# Varying a nanobody against an alcohol dehydrogenase domain

The target is an alcohol dehydrogenase catalytic domain-containing protein from Lactobacillaceae.

Target sequence: MKTIAINQYGSADEFTMVDMPTTEPQADEVQVAIHAFSLNPMDIAGRMGALSSPFTDLWAFPLVLGWDFAGVITKMGKAVTGFNIGDAVFGSAAPAHAANNGTYGEFITVNTKELAQLVVSGQVKLTVATLPFSVANVIKGHRSIESRHTTGKIVIHVTD

Starting nanobody, numbered sequentially: QVQLQESGGGLVQAGGSLRLSCAASGSSFIFDVMGWYRQAPGKQRELVAHSFTFKDPNYADSVKGRFTISRDNAKNTVYLQMNSLKPEDTAVYYCNALRILSRSDFDLYWGQGTQVTVSS

Here is the predicted structure of the unmutated complex.
Amino acid sequence: MKTIAINQYGSADEFTMVDMPTTEPQADEVQVAIHAFSLNPMDIAGRMGALSSPFTDLWAFPLVLGWDFAGVITKMGKAVTGFNIGDAVFGSAAPAHAANNGTYGEFITVNTKELAQLVVSGQVKLTVATLPFSVANVIKGHRSIESRHTTGKIVIHVTD
Amino acid sequence: QVQLQESGGGLVQAGGSLRLSCAASGSSFIFDVMGWYRQAPGKQRELVAHSFTFKDPNYADSVKGRFTISRDNAKNTVYLQMNSLKPEDTAVYYCNALRILSRSDFDLYWGQGTQVTVSS
Repeated sequence: MKTIAINQYGSADEFTMVDMPTTEPQADEVQVAIHAFSLNPMDIAGRMGALSSPFTDLWAFPLVLGWDFAGVITKMGKAVTGFNIGDAVFGSAAPAHAANNGTYGEFITVNTKELAQLVVSGQVKLTVATLPFSVANVIKGHRSIESRHTTGKIVIHVTD
Repeated sequence: QVQLQESGGGLVQAGGSLRLSCAASGSSFIFDVMGWYRQAPGKQRELVAHSFTFKDPNYADSVKGRFTISRDNAKNTVYLQMNSLKPEDTAVYYCNALRILSRSDFDLYWGQGTQVTVSS
């Protein structure tokens, strides 16, 4: 899958497009096609290498950052209940996620305990400013947060 | 108000050494990250080294084995020992410091920079 990852800690200029393997869901996990993810101050701390255990326990380079996502379930593990393929969901990845399993990409695989179903079925509606999925826009978003020029949540739109 | 002040820049011949210092004033807390970045004319700012509170320093590949970052928490100061200097190391060197306030907030400070010029 296409990801926007870093190969080392540093400035926002470390972001580059990297093709990485997609994680298959275990028995209690789902795979989510990411429609949008948010940029958070914690992502900047992660990019700079300021985070520690447990966040970094499974990290390696290239590293895909991010925790908050919204999207649609595309695969489910055999033990999953209470969800269906095609469900619109949002969630936050576990603090310790594998290097290929952050939110700055096309898919994420998460435990069902990390999900909530959207109350309004059929559409994820984002009322904040969104930027298309590109290296340039991820860099721009990180720089905006660092400069404190943002007055709201920065969201990257991956797919419709 | 936190302020970062770099010192120790100057002109040096290739193969020489310099030691940069960056003192943080206006704060008694320890930063989660203190680091050095550099910018050569017409280039983007790049990471040189990061000093972390709880793990080993990180270095750019171009400076590994030549540069050493260290920190004196009692003085709230970060140092960059630069050895075996090359003309390619010519840049303005910037100090920065990060303090994590919460999962949703941080403070990030930049110094004004110090010029390093390495002559051949």

All structures and binding effects described here were predicted by computation, and none was measured.

## CDR3 near the target's P41 and I44

The first step, K55->P/F106->W in the nanobody, gave a predicted loss. K55 in CDR2 had hydrogen-bonded to the backbone of target G49 and L51, while F106 in CDR3 had rested against target P41, I44, I145 and E146. Proline cannot donate those bonds and tryptophan needs more room, so either could have hurt. The variant could not be placed reliably, and the starting design remained the incumbent, the best so far.

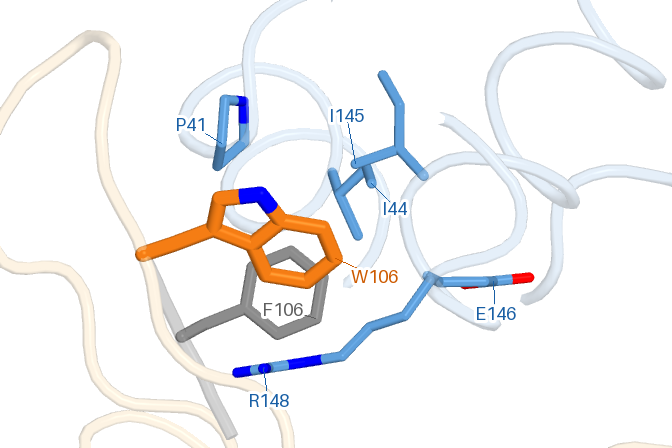
F106->W near target P41, I44 and I145, with the old side chain gray, the new one orange and target residues blue. Dashes in these pictures mark polar contacts in a single prediction; the description keeps to bonds found in a majority of the models.

With Y59->N/F106->Y, predicted binding was reduced. Y59 in CDR2 had only grazed target Q8, whereas tyrosine at 106 brought a hydroxyl to a largely nonpolar patch. No dependable complex emerged to distinguish their effects.

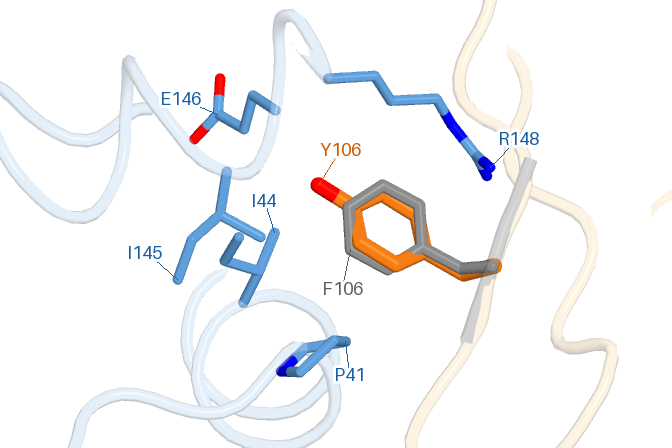
F106->Y near target P41, I44 and I145.

F106->E alone produced a predicted loss. Its binding mode was uncertain, but a carboxylate would plausibly be a poor partner for target P41 and I44, and might be repelled by target E146.

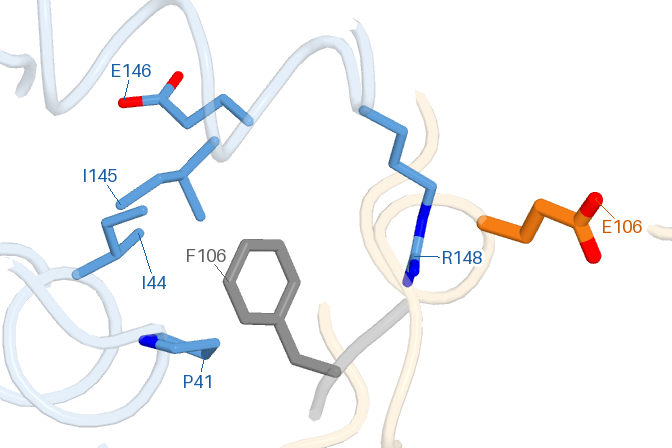
F106->E laid onto the earlier design's pose, near target P41, I44 and E146.

## The target's Y9 loop and M42 helix

H50->N/N58->Y, both in CDR2, brought a predicted gain and became the incumbent. N50 kept the histidine's hydrogen bond to the backbone of target M48, though not its packing. Y58 lay against target Y9, which asparagine had hardly reached, probably because a ring offers more surface. Elsewhere, binder R45 and R103 gained backbone hydrogen bonds with target S11 and M42, respectively, while binder L98 left target M48. Neither substitution was tested alone.

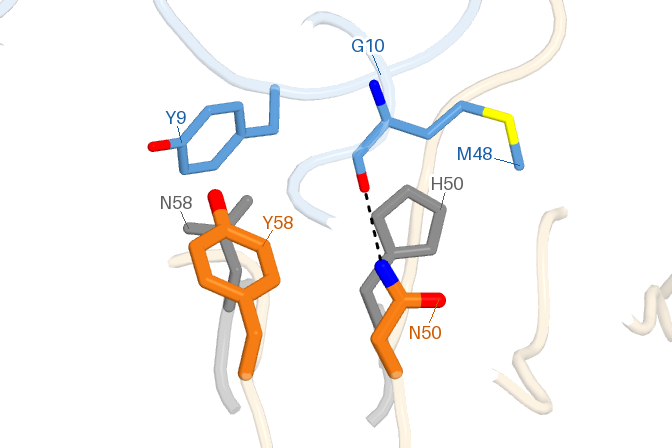
H50->N/N58->Y with target Y9, G10 and M48.

Y58->H/D107->E reduced predicted binding. Histidine offered target Y9 a smaller, more polar ring, while D107 in CDR3 had no persistent partner in the incumbent. Weaker ring packing was a possible cause, but the variant's placement was too uncertain to tell.

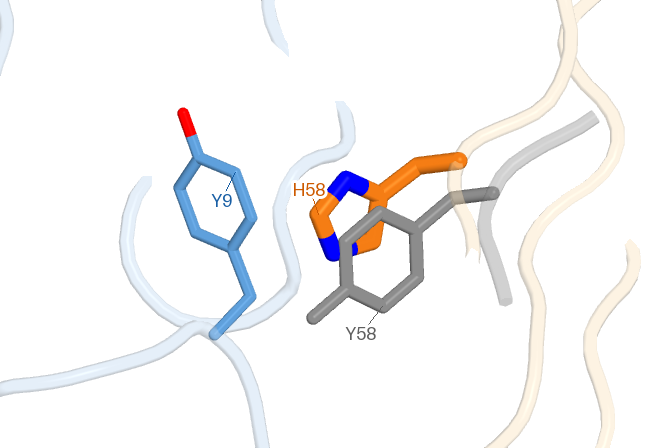
Y58->H beside target Y9.

After I100->M in CDR3, predicted binding was essentially unchanged. Both side chains packed against target A45, suggesting that either aliphatic shape could cover this small helix residue. The incumbent kept I100.

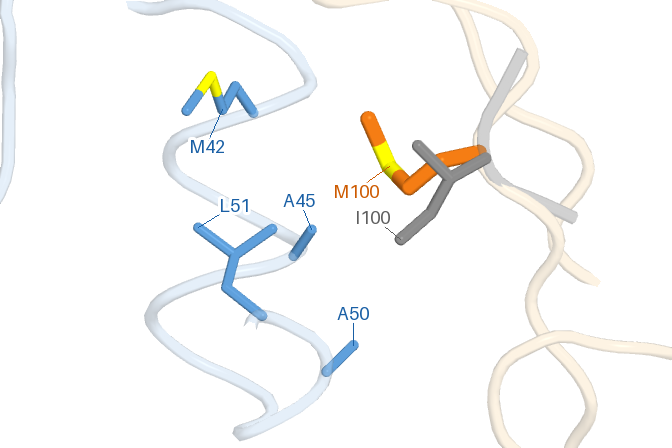
I100->M near target M42, A45 and A50.

R103->W/F106->I improved predicted binding, and both CDR3 substitutions were carried forward. R103 had packed on target M42 and hydrogen-bonded to its backbone and to target S92. Tryptophan traded those bonds for broader nonpolar contact with target M42, F55 and W67. I106 covered target P41 and I44 as phenylalanine had, so that patch apparently did not require a ring. Binder L98 regained target M48, and binder R45 lost its bond to target S11. The credit could not be divided between the substitutions.

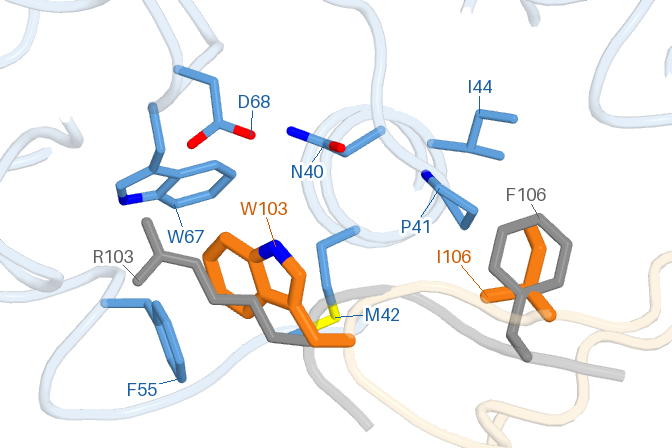
R103->W/F106->I among target P41, M42, I44, F55 and W67.

N50->R/D105->S caused a large predicted loss. N50 had bonded to the backbone of target M48, whereas D105 in CDR3 had only brushed target P41 and R148. A long, charged arginine may not have fitted where asparagine did, although no trustworthy complex was available to show this.

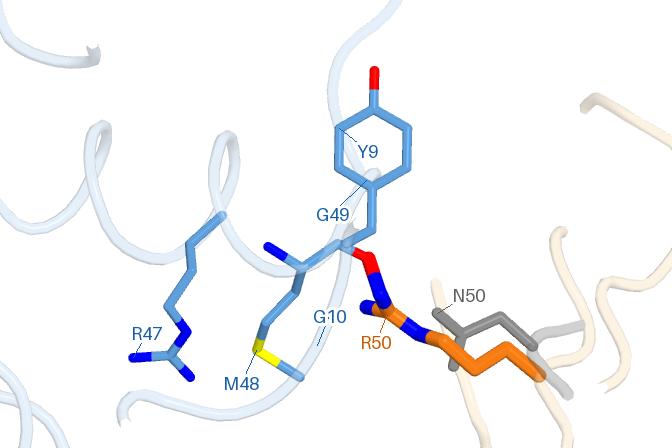
N50->R near target R47, M48 and G49.

## The target's G49 loop and Y9

Predicted binding was improved by F52->P in CDR2, which joined the incumbent. Phenylalanine had packed against target G49 and A50, yet proline merely skimmed G49, and binder K55 lost its bond to that residue. In exchange, binder Y37 reached target M48, binder I100 reached target M42, and binder R45 recovered its bond to target S11. A smaller, more rigid residue may have let the rest of the nanobody settle closer.

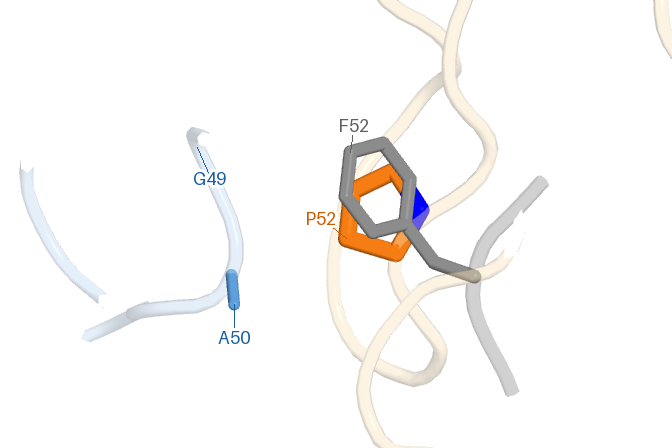
F52->P beside target G49 and A50.

Y58->L/S104->M led to a large predicted loss. Leucine still packed on target Y9. S104 in CDR3 had been at the fringe of target P41, and methionine added only glancing contact with target N40 and K153. Binder K55 regained its bond to target G49, but the contacts of binder Y37 with target M48 and binder I100 with target M42 disappeared, suggesting a less favorable seating.

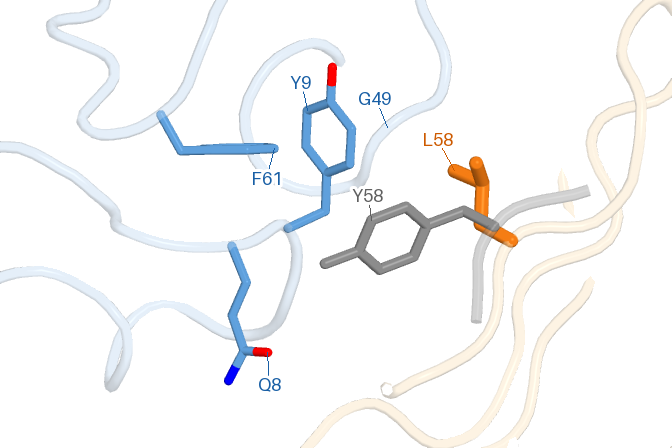
Y58->L near target Y9 and F61.

## CDR3 from the target's M42 to R148

For D107->S/L108->F, the predicted loss was large. D107, which in this incumbent formed a salt bridge with target R148, gave way to a serine that only hydrogen-bonded to it. F108 kept leucine's contacts with target M48 and E146 and added target I44. Meanwhile, binder I106 moved from target I44 to M42, and binder I100 lost target M42 and A45. The ring may have crowded its CDR3 neighbors, but the missing charge could also have mattered.

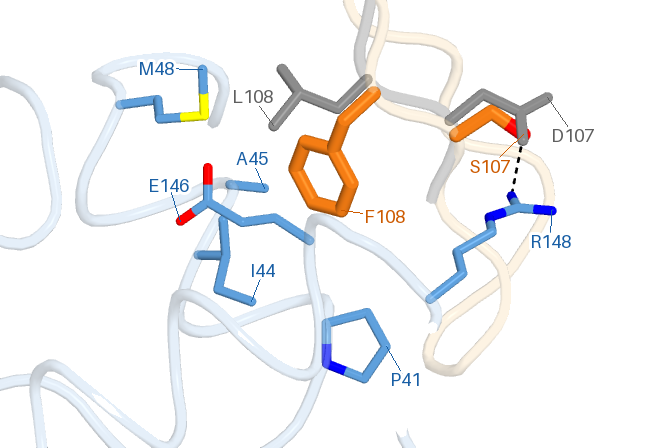
D107->S/L108->F near target I44, M48, E146 and R148.

The reversion W103->R left predicted binding about the same, and W103 stayed. Arginine gave up target F55 and W67, but still packed on target M42 and restored the hydrogen bond to target S92. Tryptophan was thus dispensable in this background, hinting that I106 had contributed to their earlier joint gain.

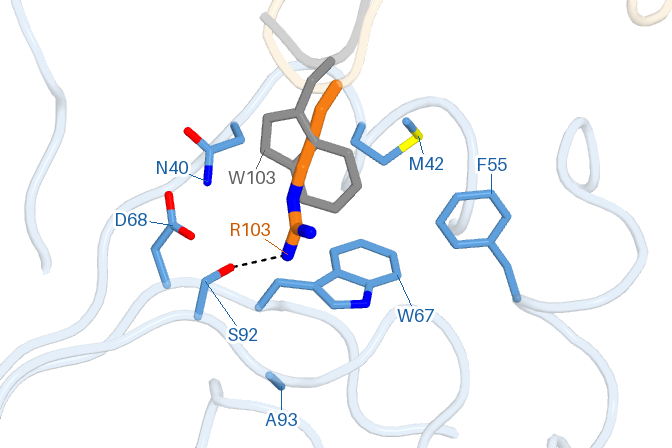
W103->R among target M42, F55, W67 and S92.

D105->E made no appreciable difference to predicted binding and was not adopted. The incumbent's aspartate formed a salt bridge with target R148, whereas glutamate only grazed target P41. That bridge therefore seemed to contribute little.

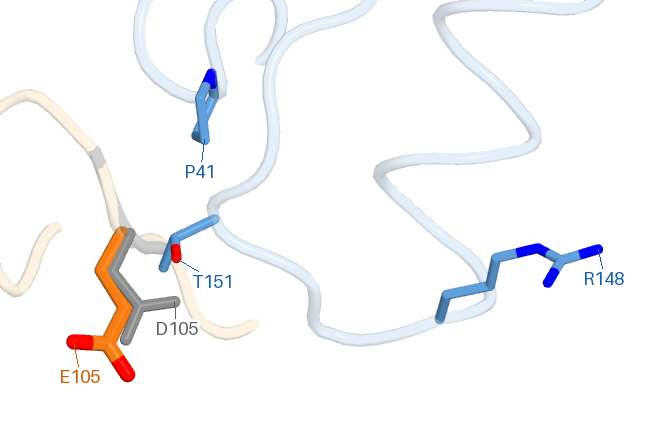
D105->E near target P41 and R148.

## The target's Y9 and residues M42 to S52

On its own, Y58->L gave a predicted loss, smaller than when paired with S104->M. Leucine again packed on target Y9, and again binder Y37 and I100 lost target M48 and M42, respectively. Tyrosine's broad ring may have held the nanobody in an orientation that supported these other contacts.

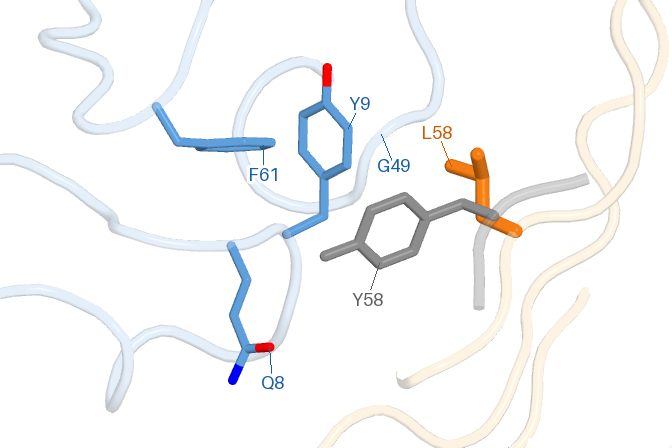
Y58->L alone, near target Y9 and F61.

W103->E/D105->M sharply reduced predicted binding. E103 scarcely met target M42 and lost F55 and W67, M105 could not form the salt bridge with target R148, and binder I100 also lost target M42. Since arginine at 103 and loss of that bridge had each been tolerated, a short acidic side chain facing the nonpolar cluster was the likelier culprit, though it was not isolated.

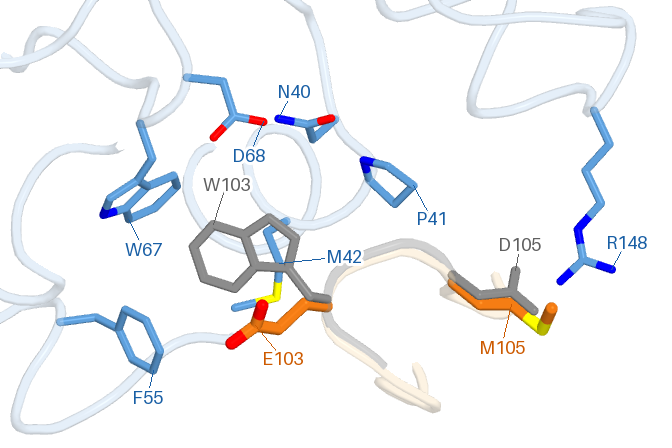
W103->E/D105->M near target M42, F55, W67 and R148.

A large predicted loss followed N96->I/I100->Y in CDR3. N96 had lain at the margin of target M48, and I100 had packed on target M42 and A45. Tyrosine might have been too bulky for a site that accepted isoleucine and methionine, but without a credible complex, I96 remained equally suspect.

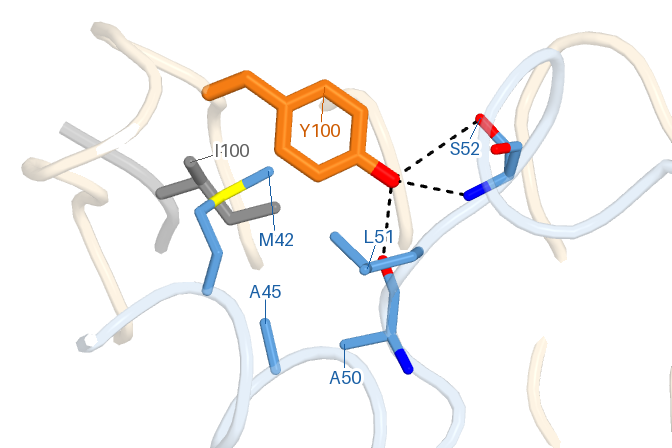
I100->Y near target M42, A45 and A50.

K55->R/L108->I yielded a predicted gain and became the incumbent. Lysine had by then only packed on target S52. Arginine kept that contact and hydrogen-bonded to the backbone of target G49 and L51, as suits a guanidinium group with several donors. I108 retained leucine's contacts with target M48 and E146, while binder L98 added target A50. The restored bonds offered a plausible explanation, although I108 may have shared in the effect.

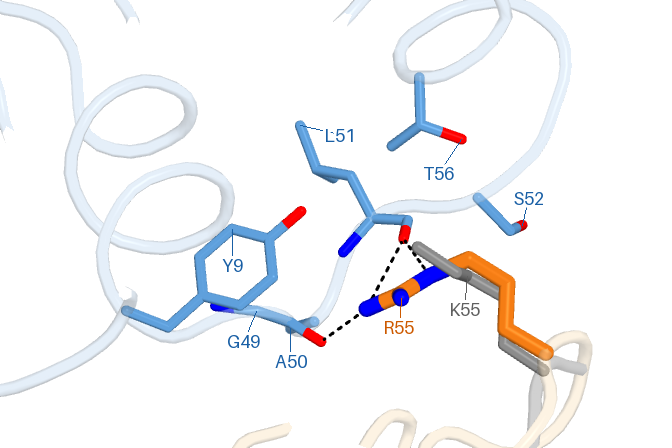
K55->R beside target G49, L51 and S52.

## The whole interface

That last incumbent was the best design overall, with a confidently modelled interface and a large predicted gain over the start. It carried H50->N/F52->P/K55->R/N58->Y/R103->W/F106->I/L108->I.

Final nanobody: QVQLQESGGGLVQAGGSLRLSCAASGSSFIFDVMGWYRQAPGKQRELVANSPTFRDPYYADSVKGRFTISRDNAKNTVYLQMNSLKPEDTAVYYCNALRILSWSDIDIYWGQGTQVTVSS

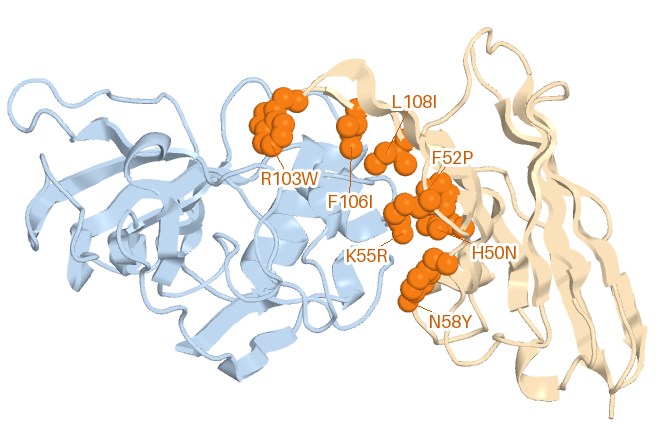
The final complex, with the target pale blue, the binder pale orange and side chains that differ from the start as orange spheres.

The predictions favored nonpolar coverage of the target's helical P41, M42, I44, A45 and M48, supplied by aliphatic side chains at binder positions 98, 100, 106 and 108. Position 103 accepted tryptophan or arginine, both large enough to pack on target M42. In CDR2, the favored combination was a compact hydrogen-bonding residue at 50, proline at 52, arginine at 55 toward the backbone of target G49 and L51, and tyrosine at 58 against target Y9. Framework residues Y37, Q44, R45 and L47 added contacts around the target's Y9 to D13.

The clearest substitutions to avoid were glutamate at binder position 106 and leucine at 58, each of which reduced predicted binding alone. Arginine at 50, proline at 55, glutamate at 103, and new or larger rings at 100, 106 or 108 were disfavored only in pairs, so they warrant caution with less certainty.